User: I have two sequences to work from.
Target, the DUF7352 domain-containing protein from Deinococcus cavernae: MPHILTEHPLNLDEPTQLRLPSGARVVNITVQHKNGAQTPILVVRSDRQERRSSVPRTFILVTPGQDVPEAAKYLGLLSAPWLHRHVLEVM
Starting antibody Fv, heavy and light chains: VH: EVQLVQSGAEVKEPGSSVKVSCKASGGTFSDYAISWVRQAPGQGLEWMGVILPKKGYTNYAQKFQGRVTITADESTTTVYMELSSLRSDDTALYYCARGLGRFLEYYPPGDGFDPWGQGTLVTVSS VL: AIRMTQSPSSLSASVGDRVTITCRASQSYYIKVNWYQQKPGKAPKVLIYGTSNLQSGVPSRFSGSGSGTDFTLTISRLQPEDFATYYCQQIRDGKTSFGGGTKVEIK

A model of the two together, with the target as the first chain:
Amino acid sequence: MPHILTEHPLNLDEPTQLRLPSGARVVNITVQHKNGAQTPILVVRSDRQERRSSVPRTFILVTPGQDVPEAAKYLGLLSAPWLHRHVLEVM
Amino acid sequence: EVQLVQSGAEVKEPGSSVKVSCKASGGTFSDYAISWVRQAPGQGLEWMGVILPKKGYTNYAQKFQGRVTITADESTTTVYMELSSLRSDDTALYYCARGLGRFLEYYPPGDGFDPWGQGTLVTVSS
Amino acid sequence: AIRMTQSPSSLSASVGDRVTITCRASQSYYIKVNWYQQKPGKAPKVLIYGTSNLQSGVPSRFSGSGSGTDFTLTISRLQPEDFATYYCQQIRDGKTSFGGGTKVEIK
Repeated sequence: MPHILTEHPLNLDEPTQLRLPSGARVVNITVQHKNGAQTPILVVRSDRQERRSSVPRTFILVTPGQDVPEAAKYLGLLSAPWLHRHVLEVM
Repeated sequence: EVQLVQSGAEVKEPGSSVKVSCKASGGTFSDYAISWVRQAPGQGLEWMGVILPKKGYTNYAQKFQGRVTITADESTTTVYMELSSLRSDDTALYYCARGLGRFLEYYPPGDGFDPWGQGTLVTVSS
Repeated sequence: AIRMTQSPSSLSASVGDRVTITCRASQSYYIKVNWYQQKPGKAPKVLIYGTSNLQSGVPSRFSGSGSGTDFTLTISRLQPEDFATYYCQQIRDGKTSFGGGTKVEIK
């Protein structure tokens, strides 16, 4: 089955709501460095044939000491000189 | 106690550049971010940018992007700020200031600036 | 970047007065605010860091509070040496914003 990778910017200071294909998987988080800006990026792998389906998914970036939802999936740490955030998916 | 000592006052012509130094003494240098803040006569505080001296990473205010360059020399515990293409409205007192939070690999929590340098007056003739 | 709106821009007060200075952030996400005092001809001096923590050597008549977008600096009993300009500040993701300042003058 052919798969596709898509990249999605994440909001720094508020939840990011994305509509993703059913069965889409987060395969990476990274920082895009462009024009002096550091933008958090979610990398998603999905089935090309499932691209018409649309499921709401919510992602947050937090620092230590912030409250997090009890049912959140940890995706990893983005660490760059000016961007240090833990990325979670709210389930 | 750490002290930040800046270079002396400068008088510059429009279109030229100025390079101000900020030397740290009496404490830890490389583990702290150094910011530059300016204050025009009778005006408030305006942040210009920051450097992490150990790695040389910088972050600039959008207003100064392309005109400001901040560098560090760990061997002399000195940070430099260079502002190019000077205009009369760049006349200001330029401060360096150390971030309160220790920085190892990324910029830490925003707990403010302490200490500050004494300031360097840069006058751009009109 | 987060913009900090400080008010009032100036105020007149007498020794012994209770003074309150406010800052409002343009965005309501989790932030902390620092407060500085600046006297003429001097570099700013941090009074309060992390919204409510008193810096060492700063008199206890200074206090800070706030959350969300609204933050305050309070001077409980104004002293002669407190006539100065006060600035709020936030730092987030390596970028800094200052408020416009509040000049506290003798009445």
Which part of the target is the site, and how far can the answers be trusted?

Reply: The site combines strand residues (His33, Ala37, Gln38, Ser79, Ala80, Leu83, His84, Arg85) with loop residues (Leu12, Asp13, Asn35, Gly36, Thr63, Pro64, Gly65, Gln66, Pro81, Trp82). It offers greasy, polar and charged surface. Everything here is computed, not measured: a structure prediction model's view of the interface decides each outcome, and no assay is involved. The starting antibody has no reliably placed pose, so its contacts can't be read. Numbering runs sequentially along each chain, not by an antibody scheme. "The template" means the best design so far.

User: Start in CDR-H3, the heavy chain's third binding loop. Is heavy F103L + Y107F something I'd regret ordering, going by predicted binding?

Reply: Neither Phe103 nor Tyr107 has a dependable contact to lose. Not really; predicted binding is about unchanged, and the template stays. Leu103 and Phe107 aren't confidently placed either, so the contacts offer no explanation.

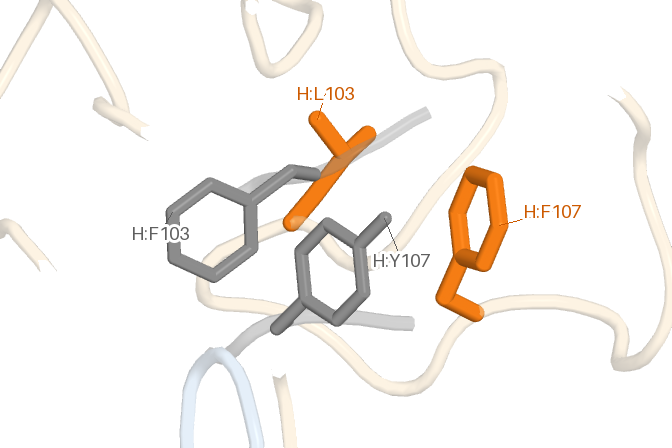
Heavy F103L and Y107F, with old side chains in gray and new ones in orange; no target residue, which would be blue, is close enough to be drawn. The close-ups each come from a single predicted structure, whose polar contacts are dashed; the description keeps to bonds found in a majority of the models.

User: Is the heavy N59T + light Y30R mutant predicted to be a stronger or weaker binder than the template? That's one residue in CDR-H2 and one in CDR-L1.

Reply: Asn59 and Tyr30 both lack a trustworthy position against the target. Weaker, by prediction, so the template stays. The new Thr59 and Arg30 are no better placed. The contacts don't say why, or which mutation matters more.

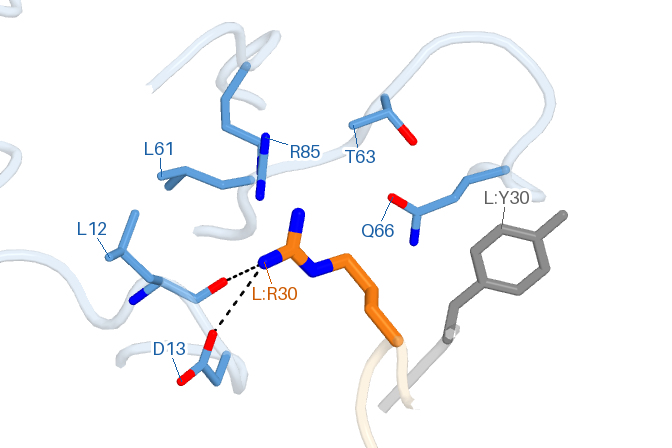
Light Y30R, shown with target residues including Asp13, Thr63, Gln66 and Arg85.

User: Is light G94I, in CDR-L3, predicted to bind the target less well than the template?

Reply: Gly94 has no side chain beyond a hydrogen and no confident contact. Yes, less well, according to the prediction; the template is kept. Ile94 gains no reliable contact. Its added bulk may not suit this loop, but that is only an inference.

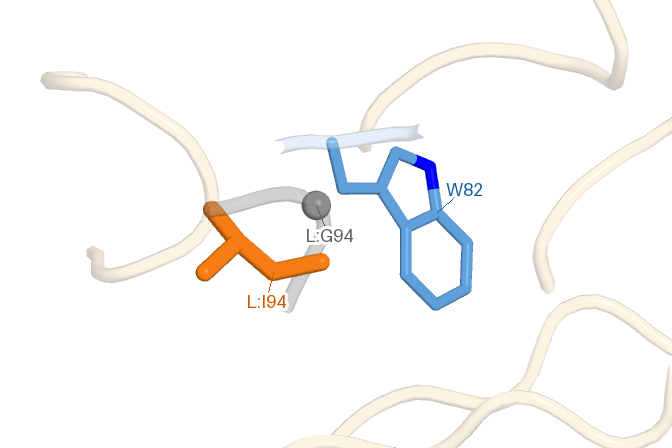
Light G94I, with target residue Trp82.

User: Does predicted binding survive heavy L52R + light Y29G intact? These sit in CDR-H2 and CDR-L1.

Reply: Leu52 and Tyr29 have no readable contacts in the template. No, binding is predicted to weaken, and the template stands. Arg52 and Gly29 have no clear contacts either. One mutation adds charge and the other removes a whole aromatic side chain, but their effects can't be separated.

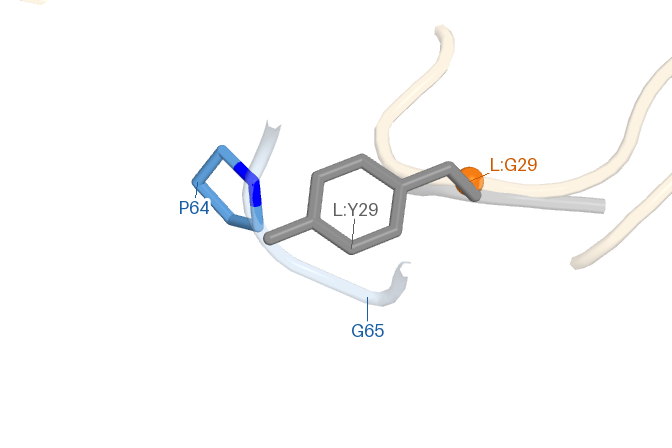
Light Y29G, with target residues Pro64 and Gly65.

User: Back to CDR-H2. Is heavy N59L, on its own, something I'd regret ordering?

Reply: Asn59 is polar and has no confident contact. No, it improves predicted binding by a large margin and becomes the template. Leu59 now sits against the target's Ala37, Gln38 and Trp82. A greasy side chain probably suits this patch better than a polar one, and as a single mutation it earns the credit.

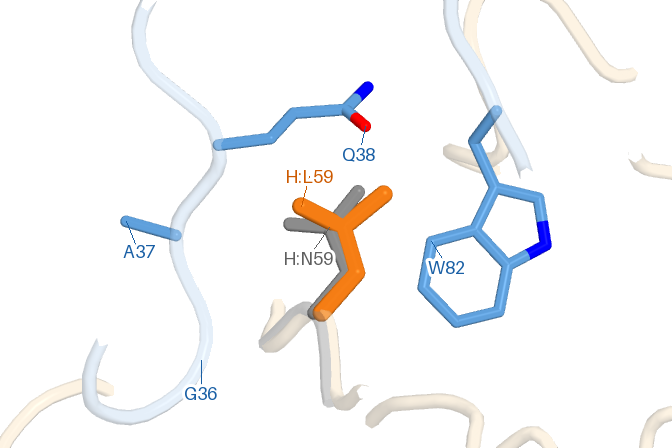
Heavy N59L, with target residues Gly36, Ala37, Gln38 and Trp82.

User: With Leu59 in place, is the heavy Y57I + light Y29H mutant predicted to be stronger or weaker than the template?

Reply: In the template, heavy Tyr57 lies against His33, Pro81 and Trp82, while light Tyr29 touches Asp13. Stronger, the model predicts, and both mutations carry forward. Ile57 keeps all three of the old contacts, His29 moves to Gln66, and the neighbouring light Tyr30 now reaches Thr63 and Pro64. The extra light-chain contact may help, but the gain can't be assigned to either mutation.

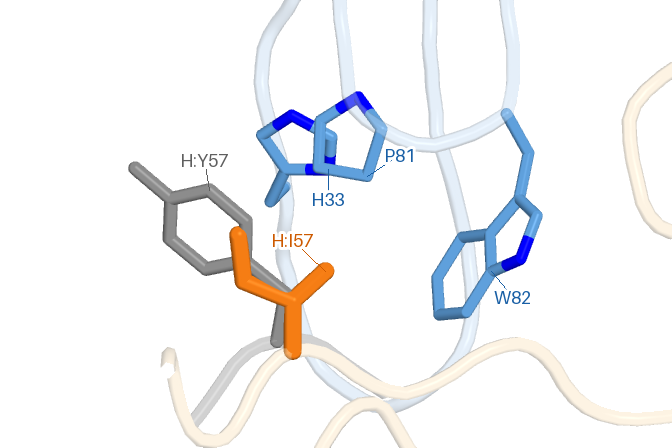
Heavy Y57I, with target residues His33, Pro81 and Trp82.

User: Is the heavy F103M + light Y30W mutant predicted to bind less well than this new template?

Reply: Heavy Phe103 rests on Pro81. Light Tyr30 covers Thr63, Pro64 and Gly65, and its side chain hydrogen-bonds to the backbone of Pro64 and Gly65. No, about as well, by prediction; the template doesn't change. Met103 touches Pro81 and Trp82, and Trp30 reaches Thr63, Pro64 and His84. Light Asp93 also gains Leu12, but heavy Ile57 and Tyr106 both lose Pro81. These gains and losses may roughly cancel.

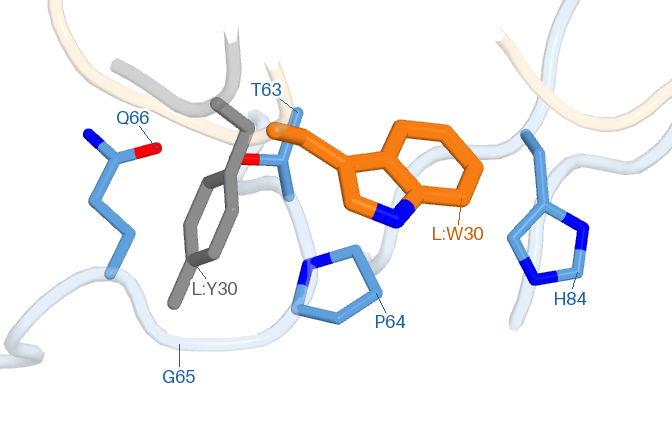
Light Y30W, with target residues Thr63, Pro64, Gly65, Gln66 and His84.

User: Does predicted binding survive heavy L59Y intact?

Reply: Leu59 covers Ala37, Gln38 and Trp82. No, it is predicted to weaken severely, so Leu59 stays in the template. Tyr59 keeps only Trp82. Nearby, Leu52 loses Trp82, Ile57 loses His33, and the Thr58 side chain gives up its hydrogen bond to Gly36's backbone. The bulkier, more polar tyrosine probably fits this patch poorly, and some new contacts elsewhere don't make up for it.

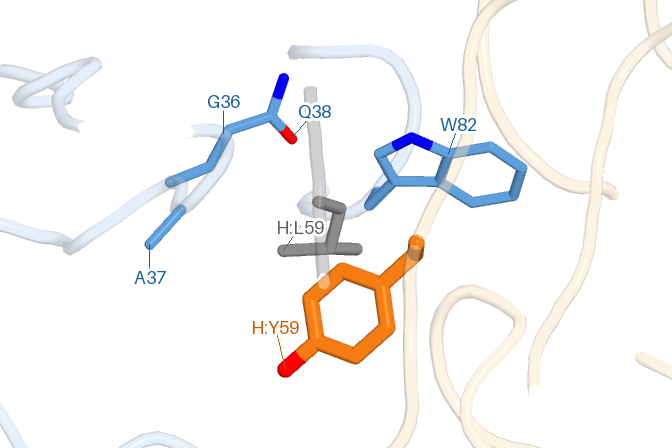
Heavy L59Y, with target residues Gly36, Ala37, Gln38 and Trp82.

User: And heavy L59K at the same position: would I regret ordering that one?

Reply: The residue being replaced is the same Leu59, with its contacts to Ala37, Gln38 and Trp82. Probably; predicted binding gets far worse, and the template is retained. Lys59 has no confidently placed contact. A positive charge is likely a poor replacement for a greasy side chain here.

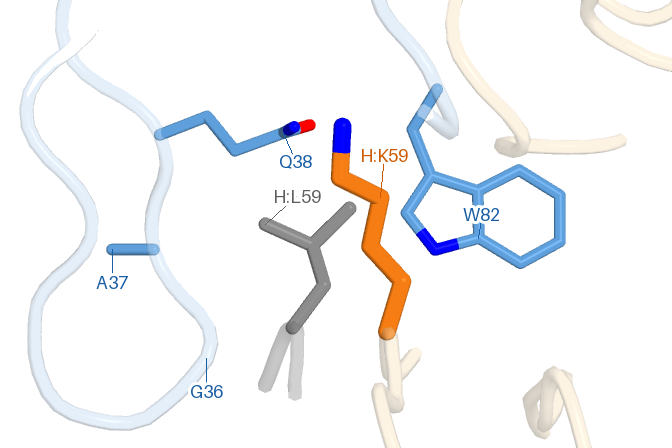
Heavy L59K, with target residues Gly36, Ala37, Gln38 and Trp82.

User: Is heavy L52Y + Y106S predicted to be a stronger or weaker binder than the template?

Reply: Leu52, in CDR-H2, touches Pro81 and Trp82; Tyr106, in CDR-H3, touches Pro81 and His84. Weaker, on the model's prediction, and the template holds. Tyr52 keeps Trp82 but not Pro81, and Ser106 has only a marginal contact with His84. Tyr107's backbone hydrogen bond with Pro81's backbone also disappears. Serine is probably too small to replace tyrosine's contacts, though L52Y may share the blame.

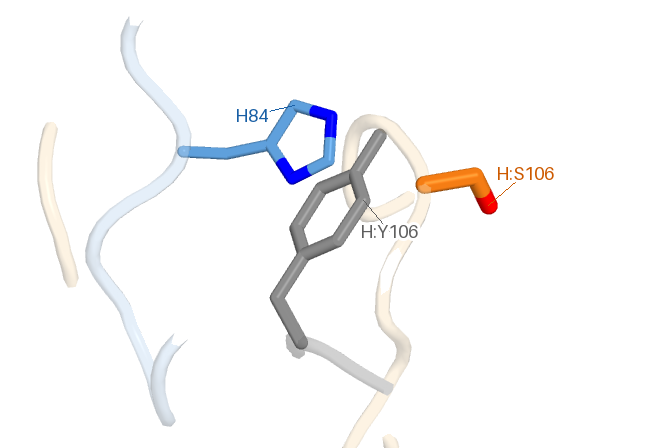
Heavy Y106S, with target residue His84.

User: What about heavy Y106I + light D93Y? Is that mutant predicted to bind less well than the template?

Reply: Tyr106 again covers Pro81 and His84. Light Asp93, in CDR-L3, forms a salt bridge with Arg85, touches Leu83 and hydrogen-bonds to Gln38 through its own backbone, despite lying near the like-charged Asp13. Yes, far less well, by prediction; the template stays. Ile106 has no lasting target contact, and Tyr93 touches only His84. Heavy Tyr107 also loses its contacts with Pro81 and Trp82. Losing the charge pairing with Arg85 is a plausible cause, but the two mutations aren't separated.

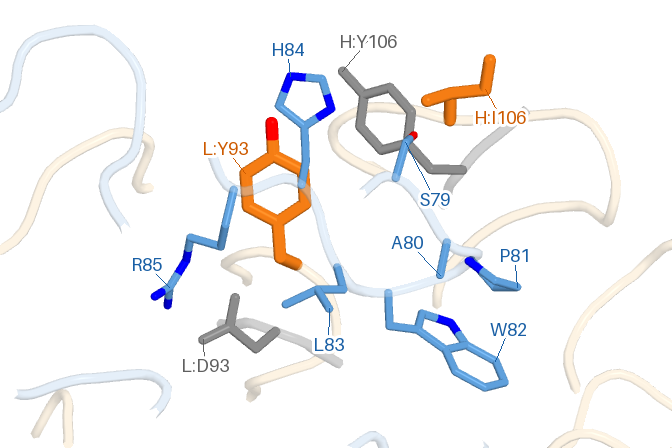
Heavy Y106I and light D93Y, with target residues including Pro81, Trp82, Leu83, His84 and Arg85.

User: Does predicted binding survive light Y30W + I91T intact? Trp30 has come up before, with a different partner.

Reply: Tyr30 has its contacts with Thr63, Pro64 and Gly65, including the two hydrogen bonds. Ile91, in CDR-L3, has no steady target contact. Yes, and it is predicted to improve; both mutations join the template. Trp30 touches Thr63, Pro64 and His84, Asp93 adds Leu12, and Thr91 still doesn't touch the target. Tryptophan's larger aromatic surface may help, but Y30W with F103M was only level, so the credit stays shared.

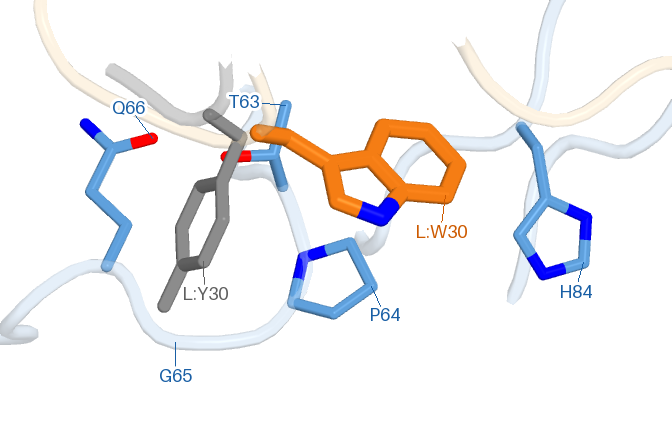
Light Y30W, with target residues Thr63, Pro64, Gly65, Gln66 and His84.

User: On that template, would I regret ordering heavy I57D + L59N?

Reply: Ile57 touches His33, Pro81 and Trp82, and Leu59 covers Ala37, Gln38 and Trp82. Probably; binding is predicted to get far worse, so the template is unchanged. Asp57 loses His33, and Asn59 keeps only Trp82. Heavy Thr58 and Tyr60 also lose their hydrogen bonds with Gly36. Two greasy residues become polar or charged, which likely suits this surface badly.

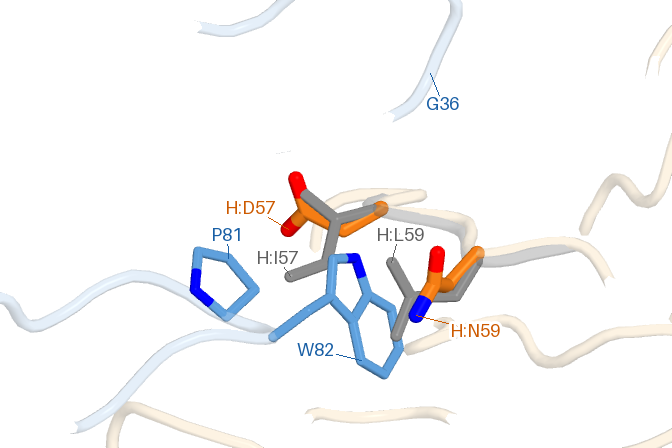
Heavy I57D and L59N, with target residues Gly36, Pro81 and Trp82.

User: Is heavy L52F + light Q27N predicted to be stronger or weaker than the template?

Reply: Leu52 touches Pro81 and Trp82, while light Gln27, in CDR-L1, only grazes Asp13. Much weaker, the prediction says; the template remains. Phe52 keeps Trp82 but loses Pro81, as does heavy Tyr106, and Asn27 has no steady contact. Phenylalanine is greasy too, so its size may be the problem, though Q27N isn't ruled out.

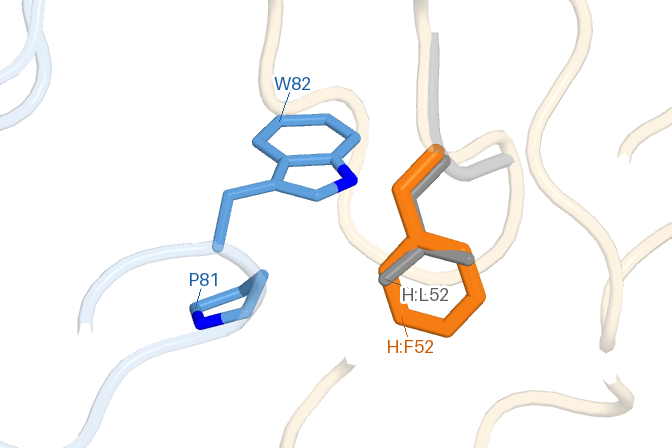
Heavy L52F, with target residues Pro81 and Trp82.

User: Is heavy Y107P + light W30F predicted to bind less well than the template?

Reply: Tyr107 touches Trp82 and shares a backbone-to-backbone hydrogen bond with Pro81. Light Trp30 covers Thr63, Pro64 and His84. Yes, less well, by prediction, and the template is kept. Neither Pro107 nor Phe30 holds a steady contact. Phenylalanine's smaller ring may not replace tryptophan's reach, but the shared loss can't be divided between the two.

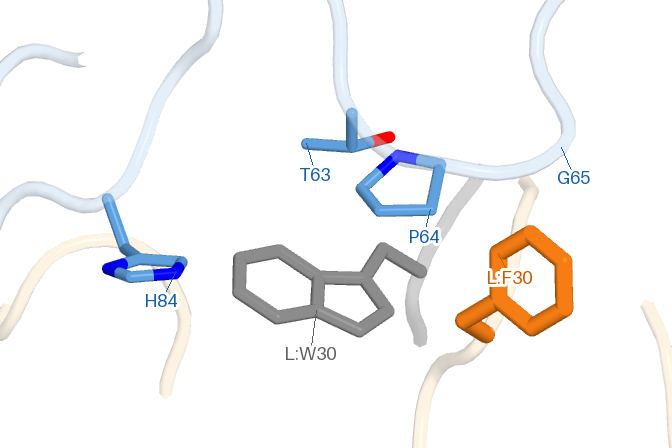
Light W30F, with target residues Thr63, Pro64, Gly65 and His84.

User: So which design is predicted to be best overall?

Reply: The light Y30W + I91T mutant, which also carries heavy N59L and Y57I and light Y29H. It is predicted to be far better than the start, with a moderately confident interface.
Final design, heavy and light chains: VH: EVQLVQSGAEVKEPGSSVKVSCKASGGTFSDYAISWVRQAPGQGLEWMGVILPKKGITLYAQKFQGRVTITADESTTTVYMELSSLRSDDTALYYCARGLGRFLEYYPPGDGFDPWGQGTLVTVSS VL: AIRMTQSPSSLSASVGDRVTITCRASQSHWIKVNWYQQKPGKAPKVLIYGTSNLQSGVPSRFSGSGSGTDFTLTISRLQPEDFATYYCQQTRDGKTSFGGGTKVEIK

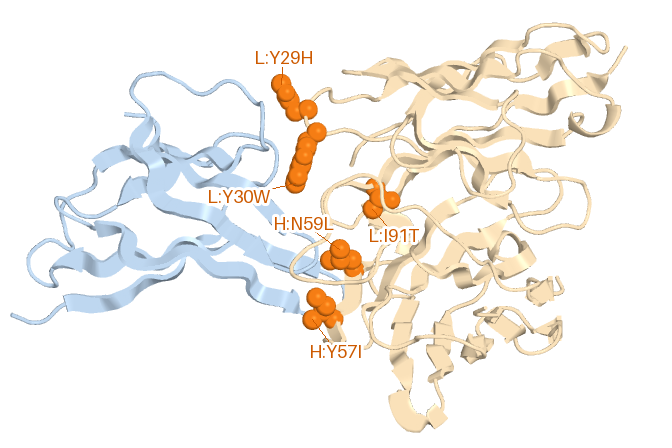
The whole final complex, with the target in pale blue, the binder in pale orange and the side chains that differ from the start as orange spheres.

User: What does this target want from a binder?

Reply: The predictions favor a greasy heavy-chain CDR-H2 centred on Trp82. Leu59 is the clearest case: leucine is predicted to beat asparagine, tyrosine and lysine in single swaps, so avoid polar, charged or bulky aromatic side chains there. Leu52 also looks worth keeping, since arginine, tyrosine and phenylalanine all come with predicted losses, though always alongside another mutation. At 57, isoleucine is favored and aspartate is suspect, again with partners involved.

In CDR-H3, keep Tyr106 for Pro81 and His84, and Tyr107 for Pro81 and Trp82. Serine or isoleucine at 106 and proline at 107 appear only in mutants predicted to be weaker, each with a partner. Phe103 seems more tolerant.

On the light chain, a large aromatic at 30 suits Thr63, Pro64 and His84; tryptophan is in the best predicted design, while arginine and phenylalanine appear in ones predicted to be weaker, also with partners. Keep Asp93 opposite Arg85, and avoid isoleucine at 94, which is predicted to hurt on its own. Arg92 pairs with Asp13 in the final model, but no mutation tests it.